# Nanobody mutations at a chemotaxis methyltransferase interface

The target was a gammaproteobacterial chemotaxis protein methyltransferase, possibly a single domain of it: MQYIENSSFEQLQQWFYESTGILFNDSKRPLVSGRLQKRIRQMQLNNLAEYFELLRRDEAEQQVAINLLTTNETYFFRESKHYDFLTSDVLPALTKQEKVSVWSAASSSGQEAYSIAMLMAKQWGLFKPWHIHGTDINTQVLKLAQRGVYPIDASEKIPADLLKRYCVKGKGKDTGFFMVMPDLKKHVTFKQTNLLKVNPIQSSYDVIFLRNVLIYFNMDEKLQILSNVLNHLRPGGWLFVGHSESVTGFDTRLQQVKPGCYRFIV

The starting nanobody was: QVQLVETGGGLVQPGGSLKLSCAASGSTYFIYSMGWYRQAPGKQRELVATMFDDGSTTSEDSVKGRFTISRDNAKNTVYLQMNSLKPEDTAVYYCNADTFLDLLPDYWGQGTQVTVSS

Structure prediction before any mutation:
């Protein structure tokens, strides 16, 4: 197994930043190096320098590299206090609207979008016209999100009543997995988007989740992403950011109402 | 769980042909690629050919033009058509399946012996 040379890896990091705006965290280098070495072998190449030359001429492989270099860790009901606030305050405030739209702006493999969907289905049922749009730059995680199938261990943090109502446990060959029920999936759509060059599925949303993604960007890109996202947030709408991500003071129109939860006051 | 079963190995004369099959059973939701590796006695296992989920393929230079990887999605089966076989192709051939973004460990078959000799 060939070592990945530091100079070639640094060139790949710079290309990644230029392509995505994402600052690569060196603590993730062992994971990404393993993914890259496997890809290099599968492409019948000898080293990272040869892989970089392929990237210069092959746009499809550039997307594969973006997928390999992005981190994808998430789980159902991550940062559960946000879902408590969604249920206690946000959804009741939206009950009289005929249509409710939510954007999961860094949706990864879909657990955030489906957690939101389970709560909206519990609040309003499946016949009210509400919808969730999930977006991510990584096309592989979007394929997983669209399938909506997960290892059974991923159900551990799903509240028992929601799991029973909105998921189907695998049997036979599907033992060890569960699936989000098809009728819930009809309310969720996934699309590739770069948050720096936002082109969301819909022009305006009542609620935006922008959680656990700003940490990958420097301040200039954080401000640009926030500006792009707020252009699609309805006046009086809500913005959620991750526990370790504060946007207090970034935009005077955002009023913090709970940790990581903001009201958009225009 | 995914199980991989290889078939089609055997003894063949130089210049002959064999077609290996790898049937995947169980839940295949997370499989990103399937491929063939081979291991000759006293050597390390080496990658021979790969089939990706979009249908694209790659193969080792020493087998290009002689070996072709293909699939039947209805049967969850990947094939390796091996033509113009040489004694140096003698090895145990293993089927392998990778998962999307390494979500699950790779799956391996038990292998099938291919022997090319007069």
């Amino acid at each position: 197994m060939q070592y990945i040379e530091n100079s070639s890896f640094e060139q790949l990091q710079q290309w990644f930043y230029e392509s995505t705006g994402i600052l690569f965290n060196d603590s993730k280098r062992p994971l990404v190096s393993g993914r890259l070495q496997k890809r290099i072998r599968q492409m019948q190449l000898n080293n990272l320098a040869e892989y970089f030359e392929l990237l210069r001429r092959d746009e499809a492989e550039q997307q594969v590299a973006i997928n390999l270099l992005t981190t994808n860790e998430t789980y159902f009901f991550r940062e559960s206090k946000h879902y408590d606030f969604l249920t206690s305050d946000v959804l009741p405030a939206l009950t009289k609207q005929e249509k409710v739209s939510v954007w999961s702006a860094a949706s990864s493999s879909g657990q955030e979008a489906y957690s939101i969907a389970m709560l909206m289905a519990k609040q309003w049922g499946l016949f009210k016209p509400w919808h969730i749009h999930g977006t991510d730059i990584n096309t592989q995680v979007l394929k997983l999100a669209q399938r909506g199938v997960y290892p059974i261990d991923a159900s551990e943090k799903i509240p028992a009543d929601l799991l029973k109502r909105y998921c189907v446990k695998g049997k036979g060959k599907d033992t060890g997995f569960f699936m989000v029920m098809p009728d819930l999936k009809k309310h969720v759509t996934f699309k590739q988007t770069n948050l720096l060059k936002v082109n969301p599925i819909q022009s305006s949303y009542d609620v935006i989740f922008l959680r656990n993604v700003l940490i990958y960007f420097n301040m200039d890109e954080k401000l640009q992403i926030l500006s792009n996202v707020l252009n699609h947030l309805r006046p009086g709408g809500w913005l959620f950011v991750g526990h370790s991500e504060s946007v207090t003071g970034f935009d005077t129109r955002l009023q913090q109402v709970k940790p990581g939860c903001y009201r958009f006051i225009v | 769980q995914v199980q991989l079963v290889e078939t089609g190995g055997g003894l063949v004369q130089p210049g002959g042909s064999l077609k290996l099959s790898c049937a995947a059973s169980g839940s295949t939701y997370f499989i990103y690629s399937m491929g063939w590796y081979r291991q000759a006695p006293g050597k390390q296992r080496e990658l021979v050919a790969t089939m990706f989920d979009d249908g694209s393929t790659t193969s080792e230079d020493s087998v290009k033009g002689r070996f072709t990887i293909s699939r039947d999605n209805a049967k969850n089966t990947v094939y390796l058509q091996m033509n113009s076989l040489k004694p140096e192709d003698t090895a145990v051939y293993y089927c392998n399946a990778d998962t999307f973004l390494d979500l699950l460990p790779d799956y391996w078959g038990q292998g099938t012996q291919v022997t090319v000799s007069s």

The site combined the target's helical residues, including Lys38, Gln42, Gln140, Lys143, Leu144 and Arg147, with strand residues Val149, Tyr150, Pro151 and Phe177 and nearby loops. Both chains are numbered sequentially, without antibody-specific numbering.

All structures and changes in binding came from computation, not experiment. Each variant was made from the running best and compared with it, and all mutations were in the nanobody.

## Tyrosine in place of Phe100, alanine in place of Leu101

This pair was predicted to destabilize the complex greatly and was dropped. In CDR3, Phe100 had rested against the target's Gln140, Lys143, Leu144 and Arg147, with Leu101 also meeting Gln140. An added hydroxyl or a shortened side chain could have spoiled that fit, but the variant could not be placed reliably.

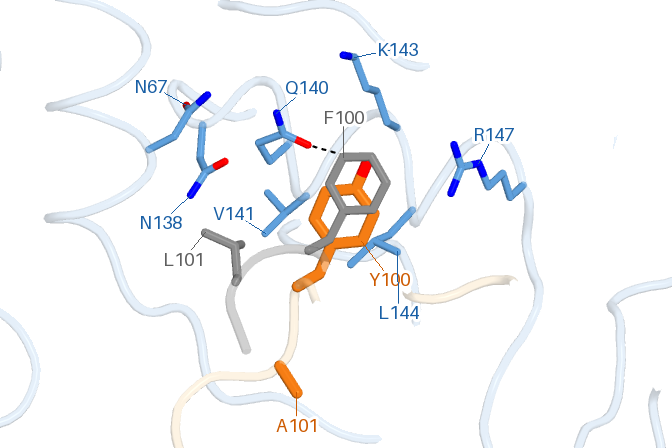
Tyrosine in place of Phe100 and alanine in place of Leu101 near the target's Gln140, Lys143 and Leu144, with old side chains gray, new ones orange and target residues blue. Each close-up shows one of several predicted models, with close polar atoms joined by dashes; only those that persist from model to model count as bonds in the text.

## Glutamine in place of Asp98

The modelled interaction got much weaker, leaving the running best unchanged. Asp98 in CDR3 had formed a salt bridge with the target's Lys38 and a hydrogen bond with Gln42. No dependable pose emerged. Glutamine can hydrogen-bond but is longer and neutral, so charge or reach probably mattered.

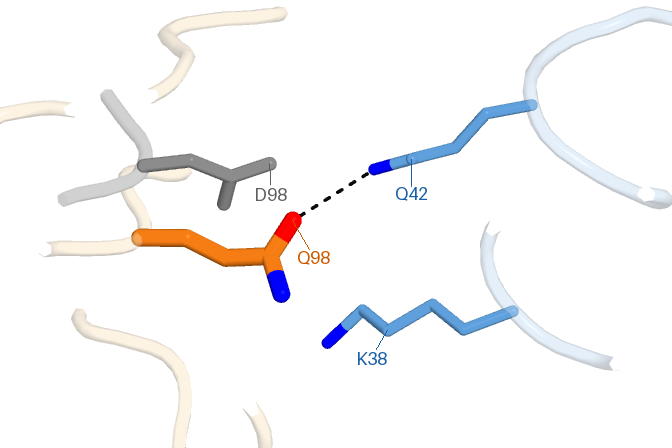
Glutamine in place of Asp98, with the target's Lys38 and Gln42.

## Glycine in place of Tyr32, glutamine in place of Leu101

A large predicted loss ruled out this variant, whose position remained uncertain. Tyr32 in CDR1 had only grazed the target's Arg39 and Gln140, while Leu101 lay against Gln140. Glycine may have loosened the loop, or glutamine may have been too polar.

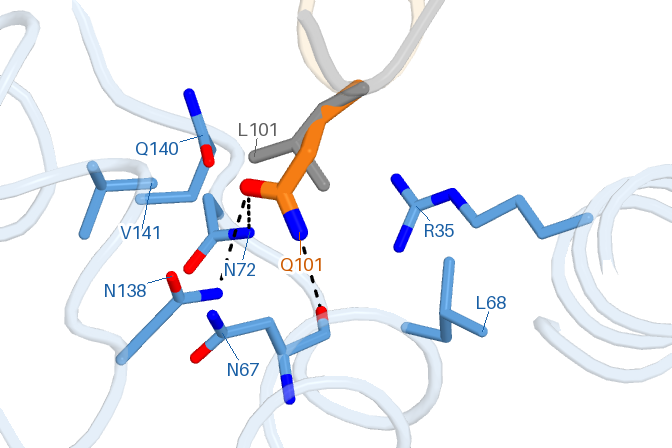
Glutamine in place of Leu101, near the target's Asn138, Gln140 and Val141.

## Asparagine in place of Gly26, histidine in place of Phe100

These mutations were expected to reduce affinity sharply and were discarded. Gly26 in CDR1 had scarcely reached the target's Lys173. Histidine offered a smaller, more polar ring for Phe100's site beside the target's Leu144, though without a trustworthy pose its role was unclear.

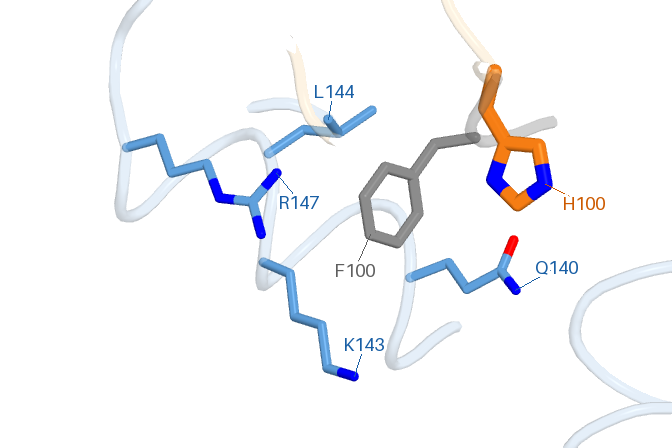
Histidine in place of Phe100 near the target's Lys143, Leu144 and Arg147, with the variant laid onto the earlier pose.

## Threonine in place of Ser33, leucine in place of Phe100

The combination was predicted to be very harmful and was not kept. Ser33 in CDR1 had just brushed the target's Gln42. Leucine preserved Phe100's nonpolar character without its flat ring, hinting that shape mattered, but the binding mode was unresolved and threonine could have contributed.

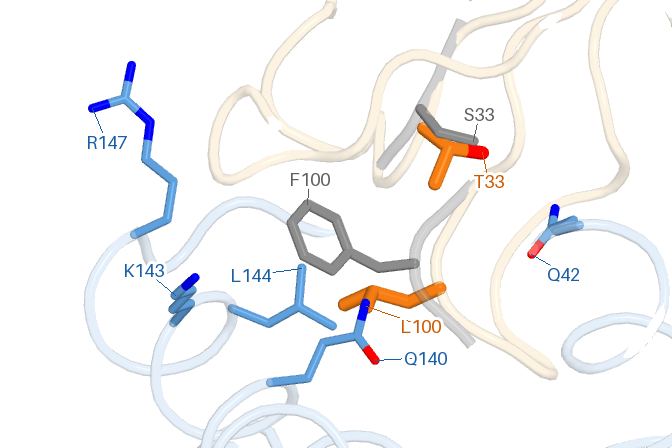
Leucine in place of Phe100 and threonine in place of Ser33, with the target's Gln42, Gln140, Leu144 and Arg147.

## Tyrosine in place of Gly26, valine in place of Phe100

The modelled interaction weakened, and the running best stood. Valine probably could not span Phe100's site from the target's Gln140 to Arg147. With no reliable pose, nothing explained why this loss was milder than for the other Phe100 variants.

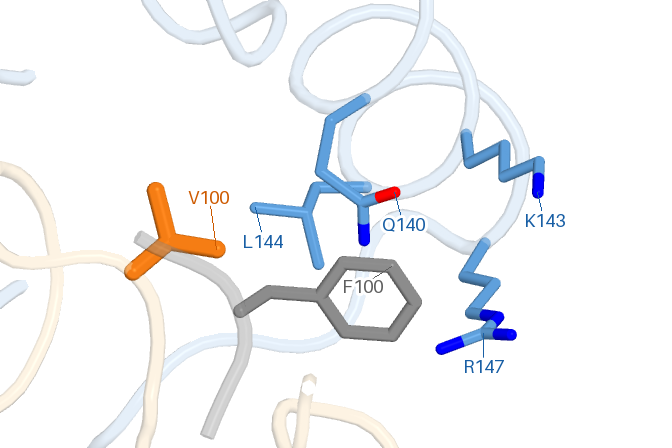
Valine in place of Phe100, with the target's Gln140, Lys143, Leu144 and Arg147.

## Lysine in place of Ser27, phenylalanine in place of Leu101

This variant was set aside with a large predicted loss and no convincing placement. Ser27 in CDR1 had made a backbone-to-backbone hydrogen bond with the target's Lys173 and touched Phe177. Both replacements added bulk, possibly crowding that loop or Leu101's contact with the target's Gln140.

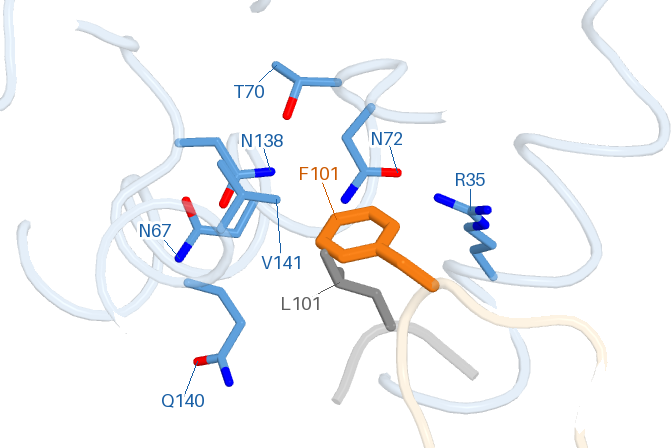
Phenylalanine in place of Leu101, near the target's Asn138, Gln140 and Val141.

## Isoleucine in place of Phe30, glutamate in place of Asp106

Affinity was expected to fall steeply, so neither mutation was retained. Phe30 in CDR1 had nestled among the target's Leu144, Val149, Tyr150, Pro151 and Phe177, and Asp106 in CDR3 had paired with Lys38. The new pose was indeterminate. Both mutations conserved general chemistry, suggesting that geometry mattered at one or both positions.

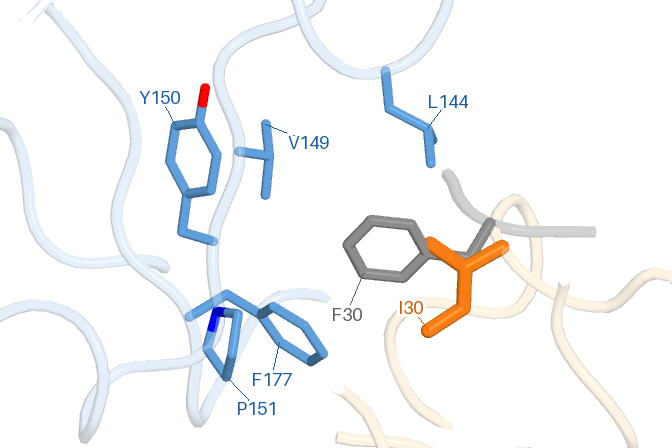
Isoleucine in place of Phe30, among the target's Leu144, Val149, Tyr150, Pro151 and Phe177.

## Lysine in place of Ser27

Alone, this mutation was predicted to destabilize the complex severely and was rejected. It could therefore account for the earlier paired loss without any harm from phenylalanine at 101. No pose was dependable, but a long, positive side chain plausibly fitted poorly beside the target's Lys173 and Phe177.

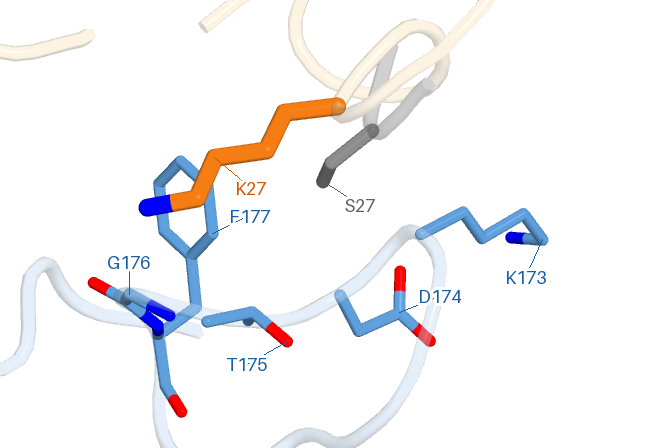
Lysine in place of Ser27 near the target's Lys173 and Phe177, with the variant laid onto the earlier pose.

## Serine in place of Asp53, alanine in place of Thr58

The modelled interaction became far weaker, and this CDR2 pair was dropped. Asp53 had formed a salt bridge with the target's Lys143, while Thr58 hydrogen-bonded to the Gln42 backbone and touched Met43. Losing either the charge or the hydroxyl could explain the result, though the variant's placement was uncertain.

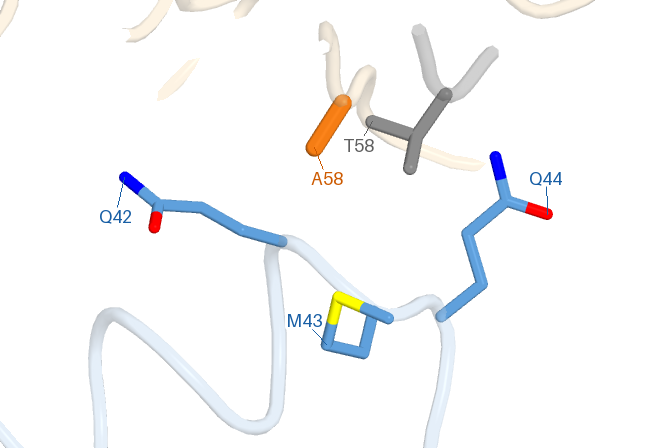
Alanine in place of Thr58, with the target's Gln42, Met43 and Gln44.

## Tyrosine in place of Asp106

This mutation was predicted to be harmful and was not carried forward. The salt bridge to the target's Lys38 disappeared, and the nanobody adopted a different pose with Tyr106 against the target's Leu31. That nonpolar contact apparently did not compensate for the original arrangement.

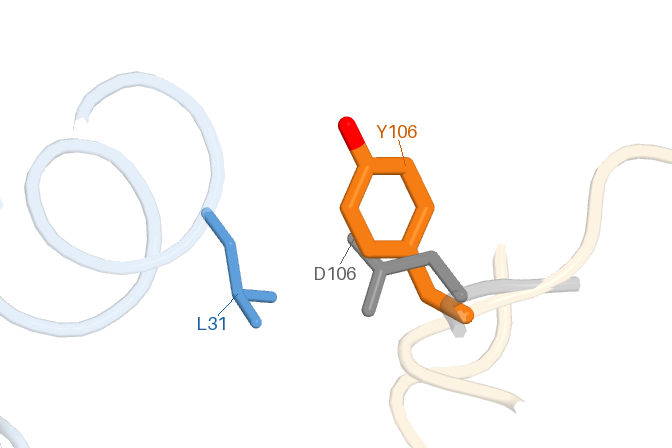
Tyrosine in place of Asp106 beside the target's Leu31, with the old binder laid onto the new pose.

## Phenylalanine in place of Leu104

A predicted gain made this variant the running best. Leu104 in CDR3 had contacted the target's Phe177, whereas phenylalanine also reached Leu144 and Pro151, probably covering that hydrophobic patch more fully. The pose shifted too. The nanobody's Tyr29 gave up its Asp174 contacts and its backbone hydrogen bond to Arg147 on the target, instead lying against Leu144 and Arg147 and hydrogen-bonding to the Val149 backbone.

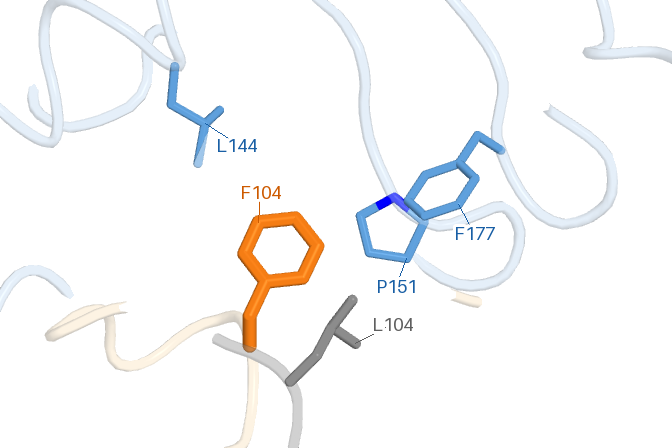
Phenylalanine in place of Leu104, with the target's Leu144, Pro151 and Phe177.

## Arginine in place of Ser27, histidine in place of Ser59

Added to the Phe104 design, these mutations were expected to reduce affinity greatly and were discarded. Ser27 had leaned against the target's Phe177, and Ser59 in CDR2 had only skimmed Gln44. Arginine may have repeated lysine's problem, but the model gave no secure pose and histidine's share was unknown.

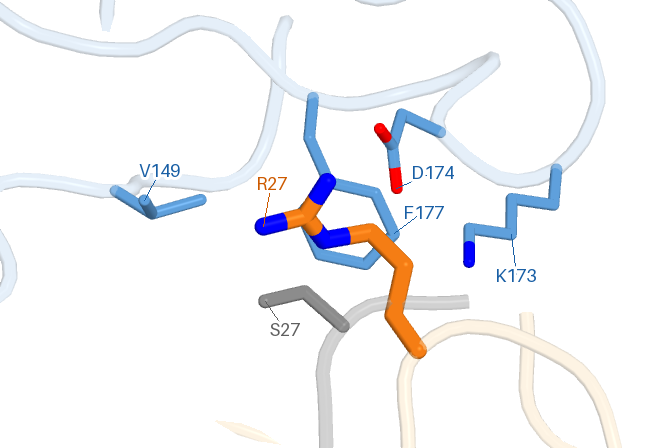
Arginine in place of Ser27, near the target's Lys173, Asp174 and Phe177.

## Proline in place of Ser59, methionine in place of Leu103

The predicted loss was large, and the Phe104 design remained the running best. Pro59 grazed the target's Arg41 instead of Gln44. In CDR3, Met103 kept leucine's contact with the target's Tyr150 but exchanged Pro151 for Ser109.

The nanobody's Leu101 gained contact with the target's Leu144, but Phe30 lost a backbone hydrogen bond to Gln140, and Thr50 and Phe52 lost contact with Gln42 and Met43, respectively. Proline may have distorted CDR2, although neither mutation was tested alone.

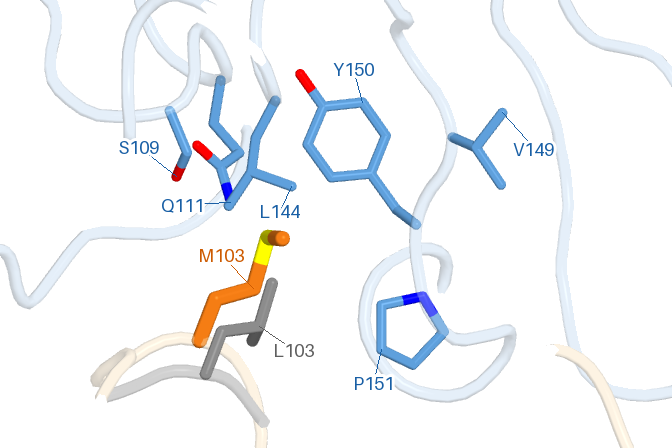
Methionine in place of Leu103, near the target's Ser109, Tyr150 and Pro151.

## Aspartate in place of Tyr32, tyrosine in place of Ser59

Together these were predicted to stabilize the complex and became part of the running best. Tyr32 had by then rested against the target's Val64 and Gln140, whereas Asp32 hydrogen-bonded to Gln140. Tyr59, like serine, hardly reached the target's Gln44. The pose shifted, returning the nanobody's Tyr29 to its starting contacts. An acid plausibly suited this basic surface, but neither mutation could be credited separately.

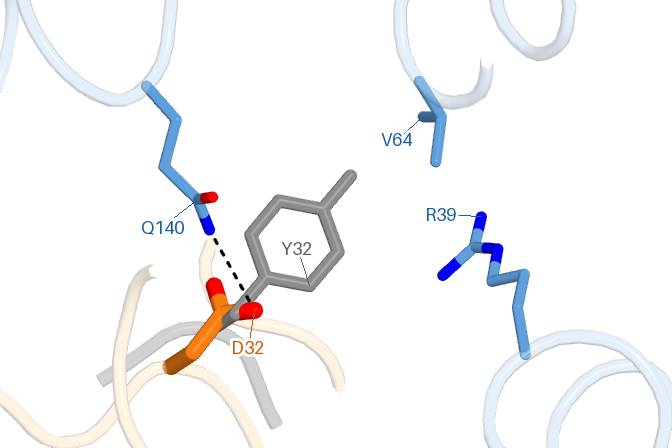
Aspartate in place of Tyr32, with the target's Arg39, Val64 and Gln140.

## The final design and the target's preferences

The best design carried Asp32, Tyr59 and Phe104: QVQLVETGGGLVQPGGSLKLSCAASGSTYFIDSMGWYRQAPGKQRELVATMFDDGSTTYEDSVKGRFTISRDNAKNTVYLQMNSLKPEDTAVYYCNADTFLDLFPDYWGQGTQVTVSS

It was expected to bind much more strongly than the start, with moderate confidence in the modelled interface. Phe104 was not among the main contacts in this last model, so its exact placement remained uncertain.

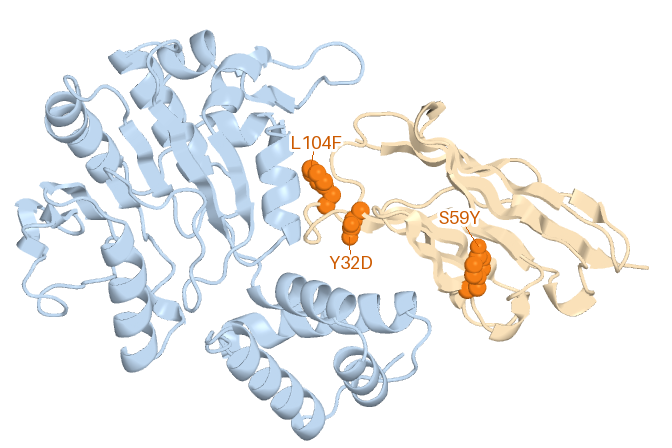
The final complex, with the target pale blue, the nanobody pale orange and side chains differing from the start as orange spheres.

The predictions favored acidic side chains facing the target's basic helices. The nanobody's Asp98, Asp102 and Asp106 paired with Lys38, Asp102 also with Arg35, and Asp53 with Lys143. Polar groups at Asp32 and Thr58 hydrogen-bonded to the target's Gln140 and Gln42 backbone, respectively.

They also favored phenylalanine at nanobody positions 30, 100 and 104, around the target's Leu144 and neighboring strands, with Leu101 beside the target's Gln140. Only Phe104 was tested in isolation, so support for the others was less direct.

The clearest changes to avoid, by prediction, were replacing the nanobody's Asp98 or Asp106 with neutral residues and putting a long, basic side chain in place of its small Ser27.